# Reading a minibinder interface on a Simiduia response regulator

The starting design is a helical, 93-residue minibinder that sits across a response regulator receiver domain-containing protein from Simiduia. Every structure and binding effect here comes from computation, not measurement.

Target: MKPTSSAPTHMVLLSESSMQSKMLANLMADRLQLECKLTDNTNQIAHLFSGDQNLLLIDTQHFDLTALRALLQNLQSKVSRLVVALFNVIPSSEQEHLAEWPQVKGLFYLNADHNQLLKGLQSLVAGHLWLPRQVANQLVEQNRRPPMDSGSRQMLTRRELQIMELLADGATNLQIAEALFVSEHTIKSHLYNVFKKIDVKNRLQACNWARNNI

Starting design: SDALELLALGLRRYGGEAMEILKSIIRQYREAKKNGASEKEVRKLARDAEVLAYQIAVANGLSDGAFAAIMQAAKERAKDPKMRERAREFVDQ

Folding the sequences together gives this model.
């Protein structure tokens, strides 16, 4: 694998000062072969960066969203070669919107274990993005029209996708209806339309489709 | 405004003991807002509720996408006053 000239050489972990955070910083420094500094201070964080390329890993659980927005805005103007990754994010929380900042190249949900975090960070160091599918799709929808539909003949609606996410996890129609605040009849109607769109004949086939395509 | 009560309602069949803790945190959040607590305290309670809701979902085998779907639906339905009242009643049970 060819190294890139834009690969990060230094890392800052923005998190609470705790034994767990110190151990995480040491693990990341060792496994990524980067210098890593731990800080709990969003002010003056730009002074901790050095060298040509930097990686900032933000533990979102310990900081106000307003403070993190201000930090990202400030760093965008002051640090030109910065890759930002967010972790401990809750799916569909307001913190997901931090990925709208162009320097944010990675986002890890709270349930991600250390192996997933390491794999994602290694990918970021290699110059790639690491965003959950729904976050990446949301960013595409916000910044432009939907992709051309010449290859997407059977696109599911937002509601149909929500239903299929729960169906893939094994939820019954009643469970889906309760979770999404609709009637079971509405769920059956949506599923009828989905089965036609994805060309499946029964619930088992639909569940398999969802696990492979969502 | 706030979708936390709807989120708890959407997760009602998964909760067990953890759901009662989630309801308690949401009631504390609501009381803190009513009483003019600091923004820091209110945000911490909201975050604690979101974290526990996600942990309930994970413990019951829901994927990240399924939890996101429930949260999105909760945010959409929070615009409906009737749904907000039903969710409040659930949280206050």
């Amino acid at each position: 694998m060819k190294p890139t000239s834009s690969a990060p050489t230094h890392m800052v972990l923005l998190s609470e000062s705790s034994m767990q955070s110190k151990m995480l910083a040491n693990l990341m420094a060792d496994r990524l072969q980067l210098e890593c500094k731990l800080t709990d201070n969003t002010n003056q964080i730009a002074h901790l960066f050095s060298g040509d390329q930097n990686l900032l890993l933000i533990d979102t659980q310990h900081f106000d969203l307003t403070a993190l927005r201000a930090l990202l805005q400030n760093l965008q103007s002051k640090v030109s070669r910065l890759v930002v990754a967010l972790f401990n994010v809750i799916p569909s929380s307001e913190q997901e919107h931090l990925a709208e900042w162009p320097q944010v190249k990675g986002l890890f949900y709270l349930n991600a274990d250390h192996n997933q975090l390491l794999k994602g960070l290694q990918s970021l160091v290699a110059g790639h993005l690491w965003l959950p599918r729904q976050v990446a799709n949301q960013l595409v929808e916000q910044n432009r029209r939907p992709p051309m539909d010449s290859g997407s003949r059977q696109m599911l609606t937002r509601r149909e996708l929500q239903i299929m996410e729960l169906l893939a996890d094994g939820a019954t129609n009643l469970q889906i209806a309760e979770a999404l605040f609709v009637s079971e009849h509405t769920i059956k109607s949506h599923l009828y339309n989905v089965f036609k769109k994805i060309d499946v004949k029964n619930r088992l086939q639909a569940c398999n489709w969802a696990r492979n395509n969502i | 405004s706030d979708a936390l009560e709807l989120l708890a309602l959407g997760l009602r069949r998964y909760g067990g003991e953890a759901m009662e803790i989630l309801k308690s945190i949401i009631r504390q959040y609501r009381e803190a807002k009513k009483n003019g607590a600091s923004e820091k305290e209110v945000r911490k309670l909201a975050r604690d509720a979101e974290v526990l809701a996600y942990q309930i979902a994970v413990a019951n085998g829901l994927s990240d996408g399924a939890f996101a779907a429930i949260m999105q639906a909760a945010k959409e339905r929070a615009k409906d006053p009737k749904m907000r009242e039903r969710a409040r009643e659930f949280v206050d049970q």

Binder helix 4 runs through the middle of the interface, touching the target's Ile90–Ser92 loop and its helical surface around Leu166. Helix 3 lays Tyr54 against that same loop, while helices 1, 4 and 5 gather around target Phe181. Each round modifies the current lead, the best design so far.

## Around the target's Ile90–Ser92 loop

Round 1 changes binder tyrosine 54 and alanine 69 to lysine. Tyr54 rests against target Ile90, Pro91, Leu110 and Asn111, and Ala69 against target Gln162. The double-lysine variant is predicted to bind much worse, so the starting design stays. No reliable pose emerges, but a charged chain is plausibly a poor replacement for a ring on this largely nonpolar patch.

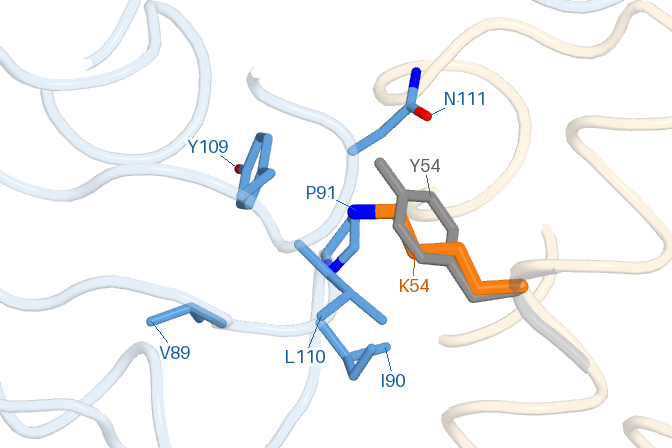
Tyrosine 54 to lysine on the earlier pose, with the old side chain gray, the new one orange, and target residues, including Ile90, Pro91 and Leu110, blue. Each close-up shows one of several predicted models, with close polar atoms joined by dashes; the text goes by what most predictions agree on, which may be fewer bonds.

Round 2 changes glycine 10 to alanine and methionine 71 to histidine. Gly10 only grazes target Glu178, Ala179 and Phe181, while Met71 leans on target Ser92. For this variant, we'd expect stronger binding than the starting design's, and it becomes the current lead. Ala10 settles against target Ala179 and Phe181; His71 touches target Ser92 and Ser93 and hydrogen-bonds to the Pro91 backbone. Filling a small gap, adding a polar anchor, or both may outweigh losses such as binder Arg12's hydrogen bond.

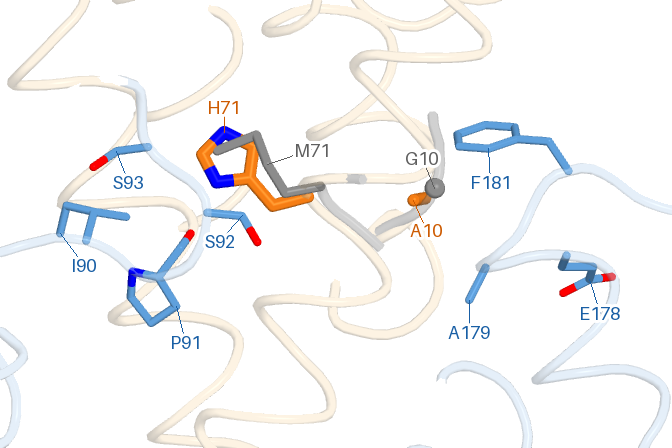
Methionine 71 to histidine and glycine 10 to alanine, with target Pro91, Ser92, Ala179 and Phe181.

Round 3 changes binder aspartate 64 to asparagine and alanine 68 to glycine. Asp64 touches target Tyr109; Ala68 touches target Pro91 and hydrogen-bonds through its backbone to Ser92. With this pair, the binder ends up binding better in the prediction, and both substitutions join the current lead. Asn64 keeps target Tyr109, adds Pro91 and hydrogen-bonds to Asn111, while Gly68 retains the backbone bond. Binder Tyr54 also gains a hydrogen bond to target Asn111, although binder Arg47 loses hydrogen bonds. The neutral amide and missing methyl may let this region seat more snugly, but their contributions can't be separated.

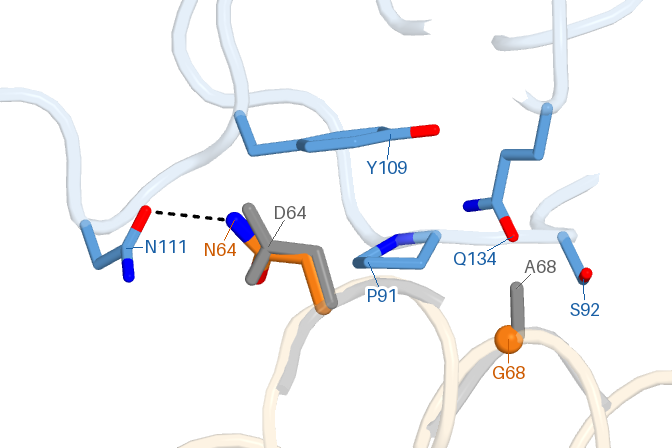
Aspartate 64 to asparagine and alanine 68 to glycine, with target Pro91, Ser92, Tyr109 and Asn111.

Round 4 changes glutamate 50 to serine and tyrosine 54 to lysine. Both original residues touch target Ile90, with Tyr54 also covering Pro91, Leu110 and Asn111. The variant is modelled as binding far worse than the current lead and is dropped. Its placement is uncertain, though a second setback involving Lys54 casts suspicion on losing the ring.

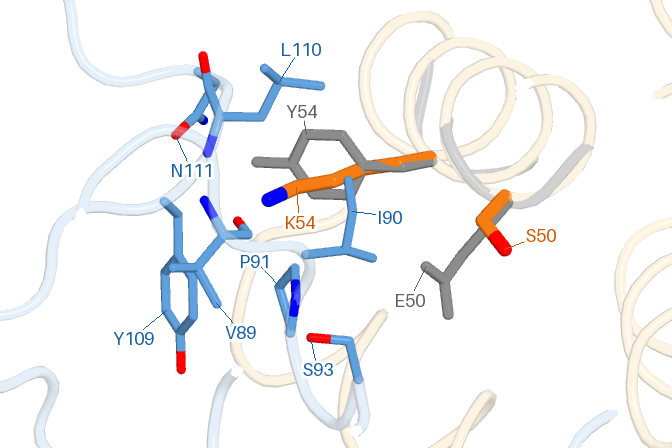
Tyrosine 54 to lysine and glutamate 50 to serine on the earlier pose, with target Ile90, Pro91 and Asn111.

## The Leu166–Phe181 surface and the binder's aromatic contacts

Round 5 changes alanine 10 to leucine and alanine 66 to isoleucine. Ala10 meets target Ala179 and Phe181, and Ala66 meets target Leu166. Here we'd expect much weaker binding than the current lead's. Leu10 still reaches target Phe181, but binder Leu6 and Leu9 lose it, and Ile66 contacts target Ala171 and Gln175 instead of Leu166. The extra bulk probably wedges apart surfaces that already fit.

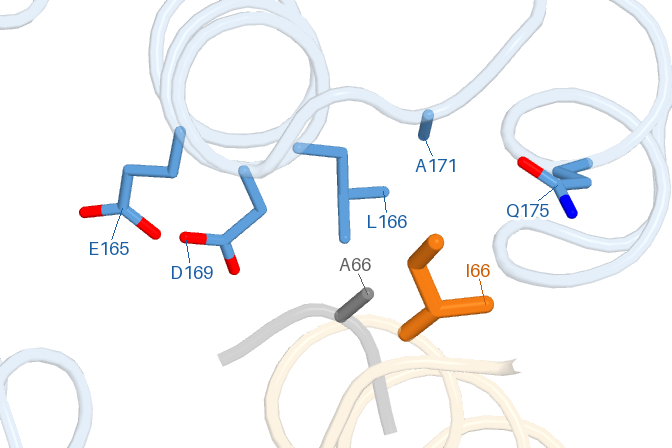
Alanine 66 to isoleucine, with target Leu166, Ala171 and Gln175.

Round 6 changes tyrosine 54 to phenylalanine and aspartate 80 to asparagine. Tyr54 hydrogen-bonds to target Asn111, whereas Asp80 has no lasting target contact. This time the binder ends up with weaker predicted binding. Phe54 preserves the ring's packing but not the hydrogen bond, binder Asn64 slips off target Pro91, and binder Arg77 approaches the like-charged target Arg159. The missing hydroxyl is the likelier cause, though it isn't tested alone.

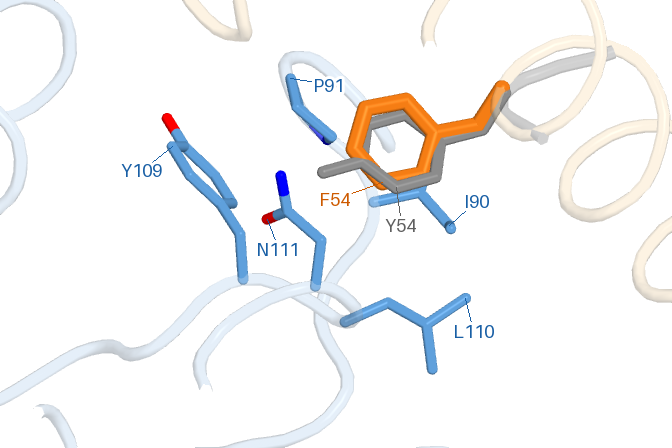
Tyrosine 54 to phenylalanine, with target Ile90, Pro91, Leu110 and Asn111.

Round 7 changes leucine 62 to phenylalanine and phenylalanine 67 to tyrosine. Leu62 just brushes target Asp169, while Phe67 lies against target Ile90 and Pro91. The variant is computed to bind worse. Phe62 picks up target Leu166, but Tyr67 keeps only Pro91. A hydroxyl may be unwelcome on this nonpolar patch, where shedding its water would be costly.

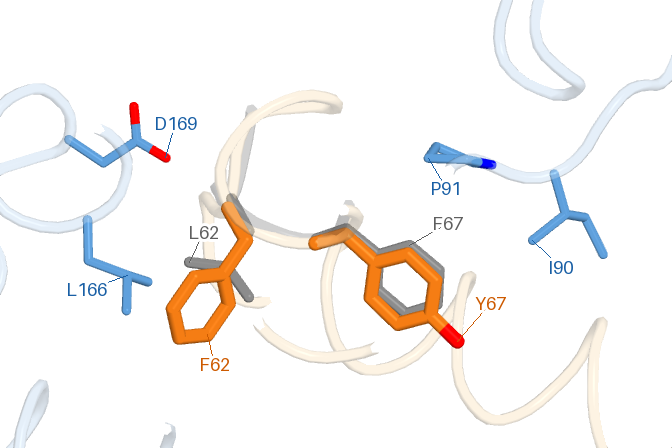
Phenylalanine 67 to tyrosine and leucine 62 to phenylalanine, with target Ile90, Pro91, Leu166 and Asp169.

Round 8 changes valine 51 to serine and methionine 83 to glutamate. Val51 lightly touches target Gln61, Ile90 and Leu110; Met83 rests on target Phe181. For this variant, expected binding falls far below the current lead's. There is no dependable pose to inspect, but both substitutions put polar groups beside greasy target residues, and a charge next to Phe181 could be especially costly.

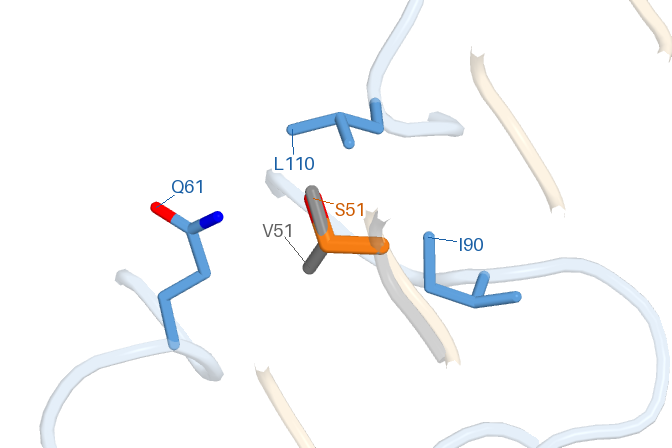
Valine 51 to serine on the earlier pose, with target Gln61, Ile90 and Leu110.

Round 9 changes glycine 65 to phenylalanine and isoleucine 70 to tryptophan. Gly65 skims target Gln134 and Glu165, and Ile70 sits against target Leu166 and Ala179. With these rings, the binder ends up binding much worse in the model. Phe65 hardly reaches target Gln134, Trp70 finds no steady partner, and binder Leu9 and Ala10 lose target Phe181. The central helix probably has no room for so much bulk in its original seat.

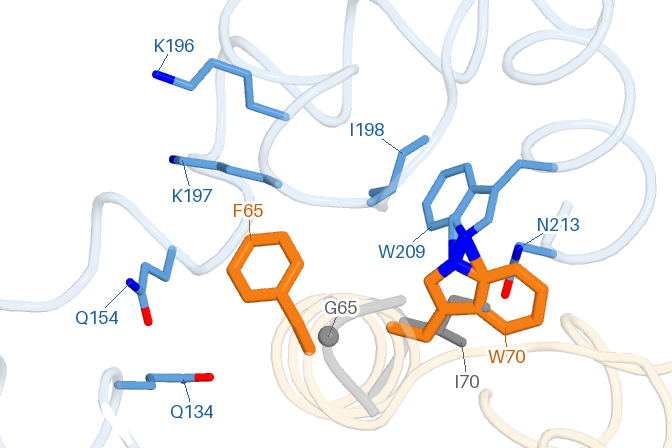
Isoleucine 70 to tryptophan and glycine 65 to phenylalanine, with the old binder laid onto the new pose and target residues including Gln134, Lys197 and Trp209.

Round 10 changes tyrosine 54 to isoleucine and arginine 77 to valine. Tyr54 spans the target's Ile90 and Asn111 loops; Arg77 lies against target Phe181 and hydrogen-bonds to its backbone. The variant is predicted to bind far worse, with no trustworthy pose. Hydrophobicity alone seems insufficient, since these branched side chains offer neither the original reach nor hydrogen bonding.

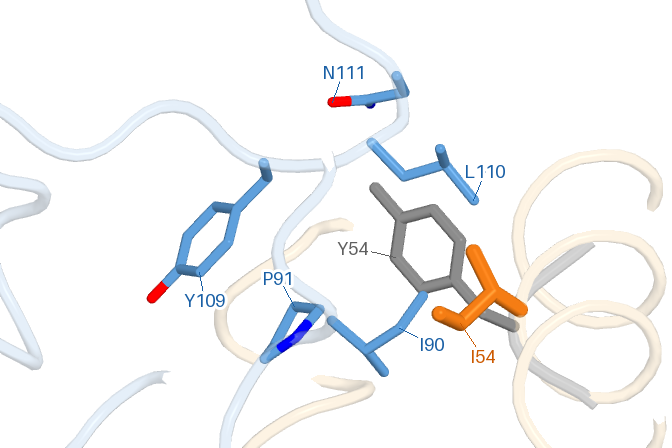
Tyrosine 54 to isoleucine on the earlier pose, with target Ile90, Pro91, Leu110 and Asn111.

## Charged contacts and the face of helix 4

Round 11 changes glutamates 50 and 76 to tyrosine. Glu50 touches target Ile90, and Glu76 forms salt bridges with target Arg158 and Arg159. For the double-tyrosine variant, we'd expect weaker binding than the current lead's. Tyr50 scarcely meets target Ile90 and Tyr76 has no stable contact, although binder Gln72 gains a hydrogen bond to target Gln162. Losing the charge pairing is a likely contributor.

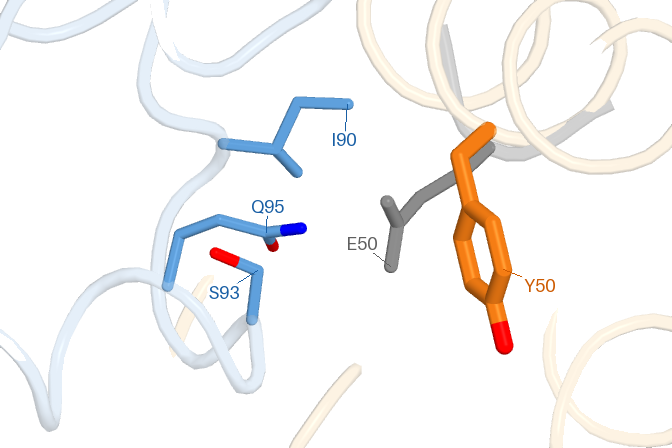
Glutamate 50 to tyrosine, with target Ile90, Ser93 and Gln95.

Round 12 changes arginine 43 to tyrosine and alanine 69 to serine. Arg43 forms a salt bridge with the target's Asp64, and Ala69 touches target Gln162. As for this pair, the binder ends up with much poorer predicted binding and can't be placed reliably. Tyrosine cannot replace the salt bridge, which may explain the drop, though Ser69 could share the blame.

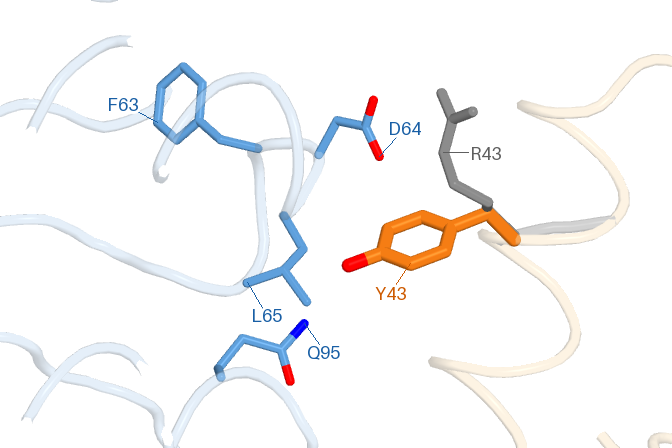
Arginine 43 to tyrosine on the earlier pose, with target Phe63, Asp64 and Leu65.

Round 13 changes arginine 47 to leucine and isoleucine 70 to threonine. Arg47 touches target Gln61 and hydrogen-bonds to its backbone; Ile70 contacts target Leu166 and Ala179. The variant is computed to bind far worse. Its pose is unresolved, but leucine lacks a side-chain donor, and threonine offers less nonpolar surface. Together with the tryptophan result, this suggests position 70 needs a medium-sized hydrophobic residue.

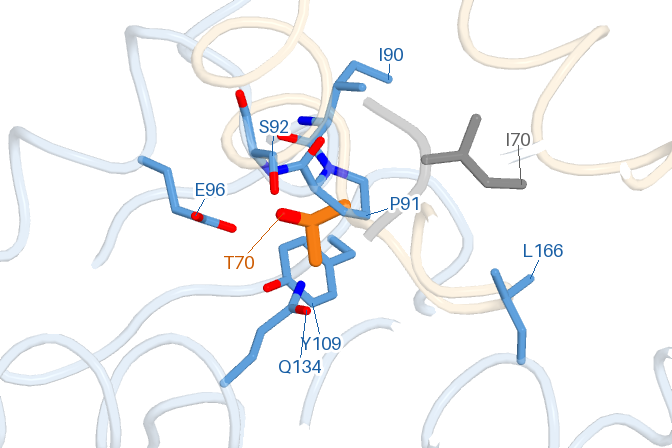
Isoleucine 70 to threonine on the earlier pose, with target Pro91, Ser92 and Leu166.

## Beside target Leu180 and Phe181

Round 14 changes leucine 9 to tryptophan and alanine 73 to isoleucine. Both original residues touch target Phe181, and Ala73 also meets Leu180. We'd expect this variant to bind much more weakly than the current lead. No convincing pose comes out, so crowding around target Phe181 is only an inference from the larger side chains.

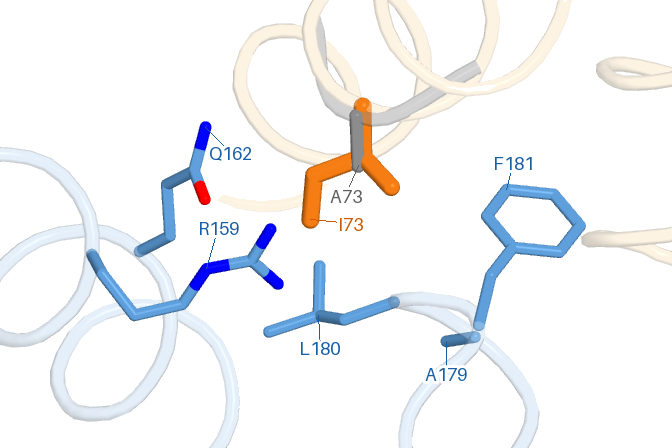
Alanine 73 to isoleucine on the earlier pose, with target Ala179, Leu180 and Phe181.

Round 15 changes glutamate 50 to tryptophan and alanine 73 to glycine. Glu50 lies against target Ile90, and Ala73 against target Leu180 and Phe181. The binder ends up with far weaker predicted binding and no well-defined placement. Glycine removes a packing methyl and can loosen a helix, so alanine may be the size that fits between glycine and isoleucine. Trp50 could also be responsible.

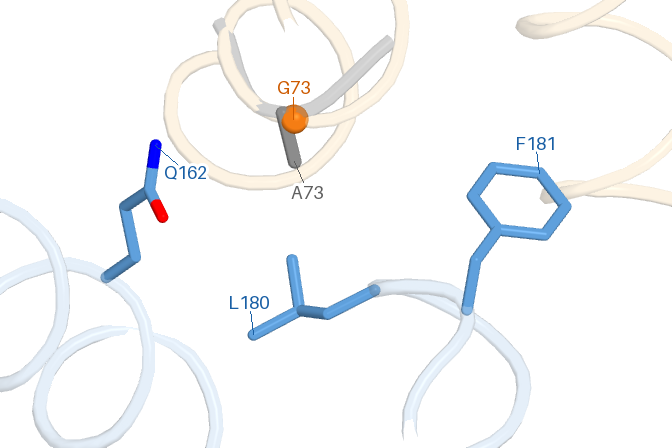
Alanine 73 to glycine, with target Gln162, Leu180 and Phe181.

## The whole interface

The best design is the one from round 3, carrying glycine 10 to alanine, aspartate 64 to asparagine, alanine 68 to glycine and methionine 71 to histidine. It is predicted to bind far better than the start, with a confidently modelled interface.

Final design: SDALELLALALRRYGGEAMEILKSIIRQYREAKKNGASEKEVRKLARDAEVLAYQIAVANGLSNGAFGAIHQAAKERAKDPKMRERAREFVDQ

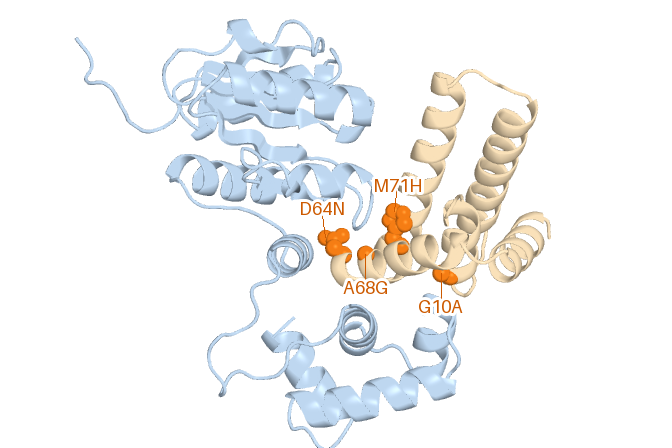
The final complex, with the target pale blue, the binder pale orange and side chains that differ from the start as orange spheres.

Because substitutions come in pairs, preferences at single positions remain inferences. Against the target's Ile90 and Asn111 loops, the predictions favor the binder rings Tyr54 and Phe67, hydrogen-bonding side chains at 64 and 71, and glycine at 68. Against the target's Leu166–Phe181 surface, they favor alanine at binder positions 10, 66 and 73, isoleucine at 70, and nonpolar Leu6, Leu9 and Met83 around the target's ring.

They also favor keeping binder Arg43 opposite target Asp64, binder Glu76 opposite target Arg158 and Arg159, and binder Arg47 and Arg77 within reach of the target backbone. They argue against bulk at the snug small positions, replacing Tyr54, putting polar groups into the hydrophobic contacts, and giving up complementary charges.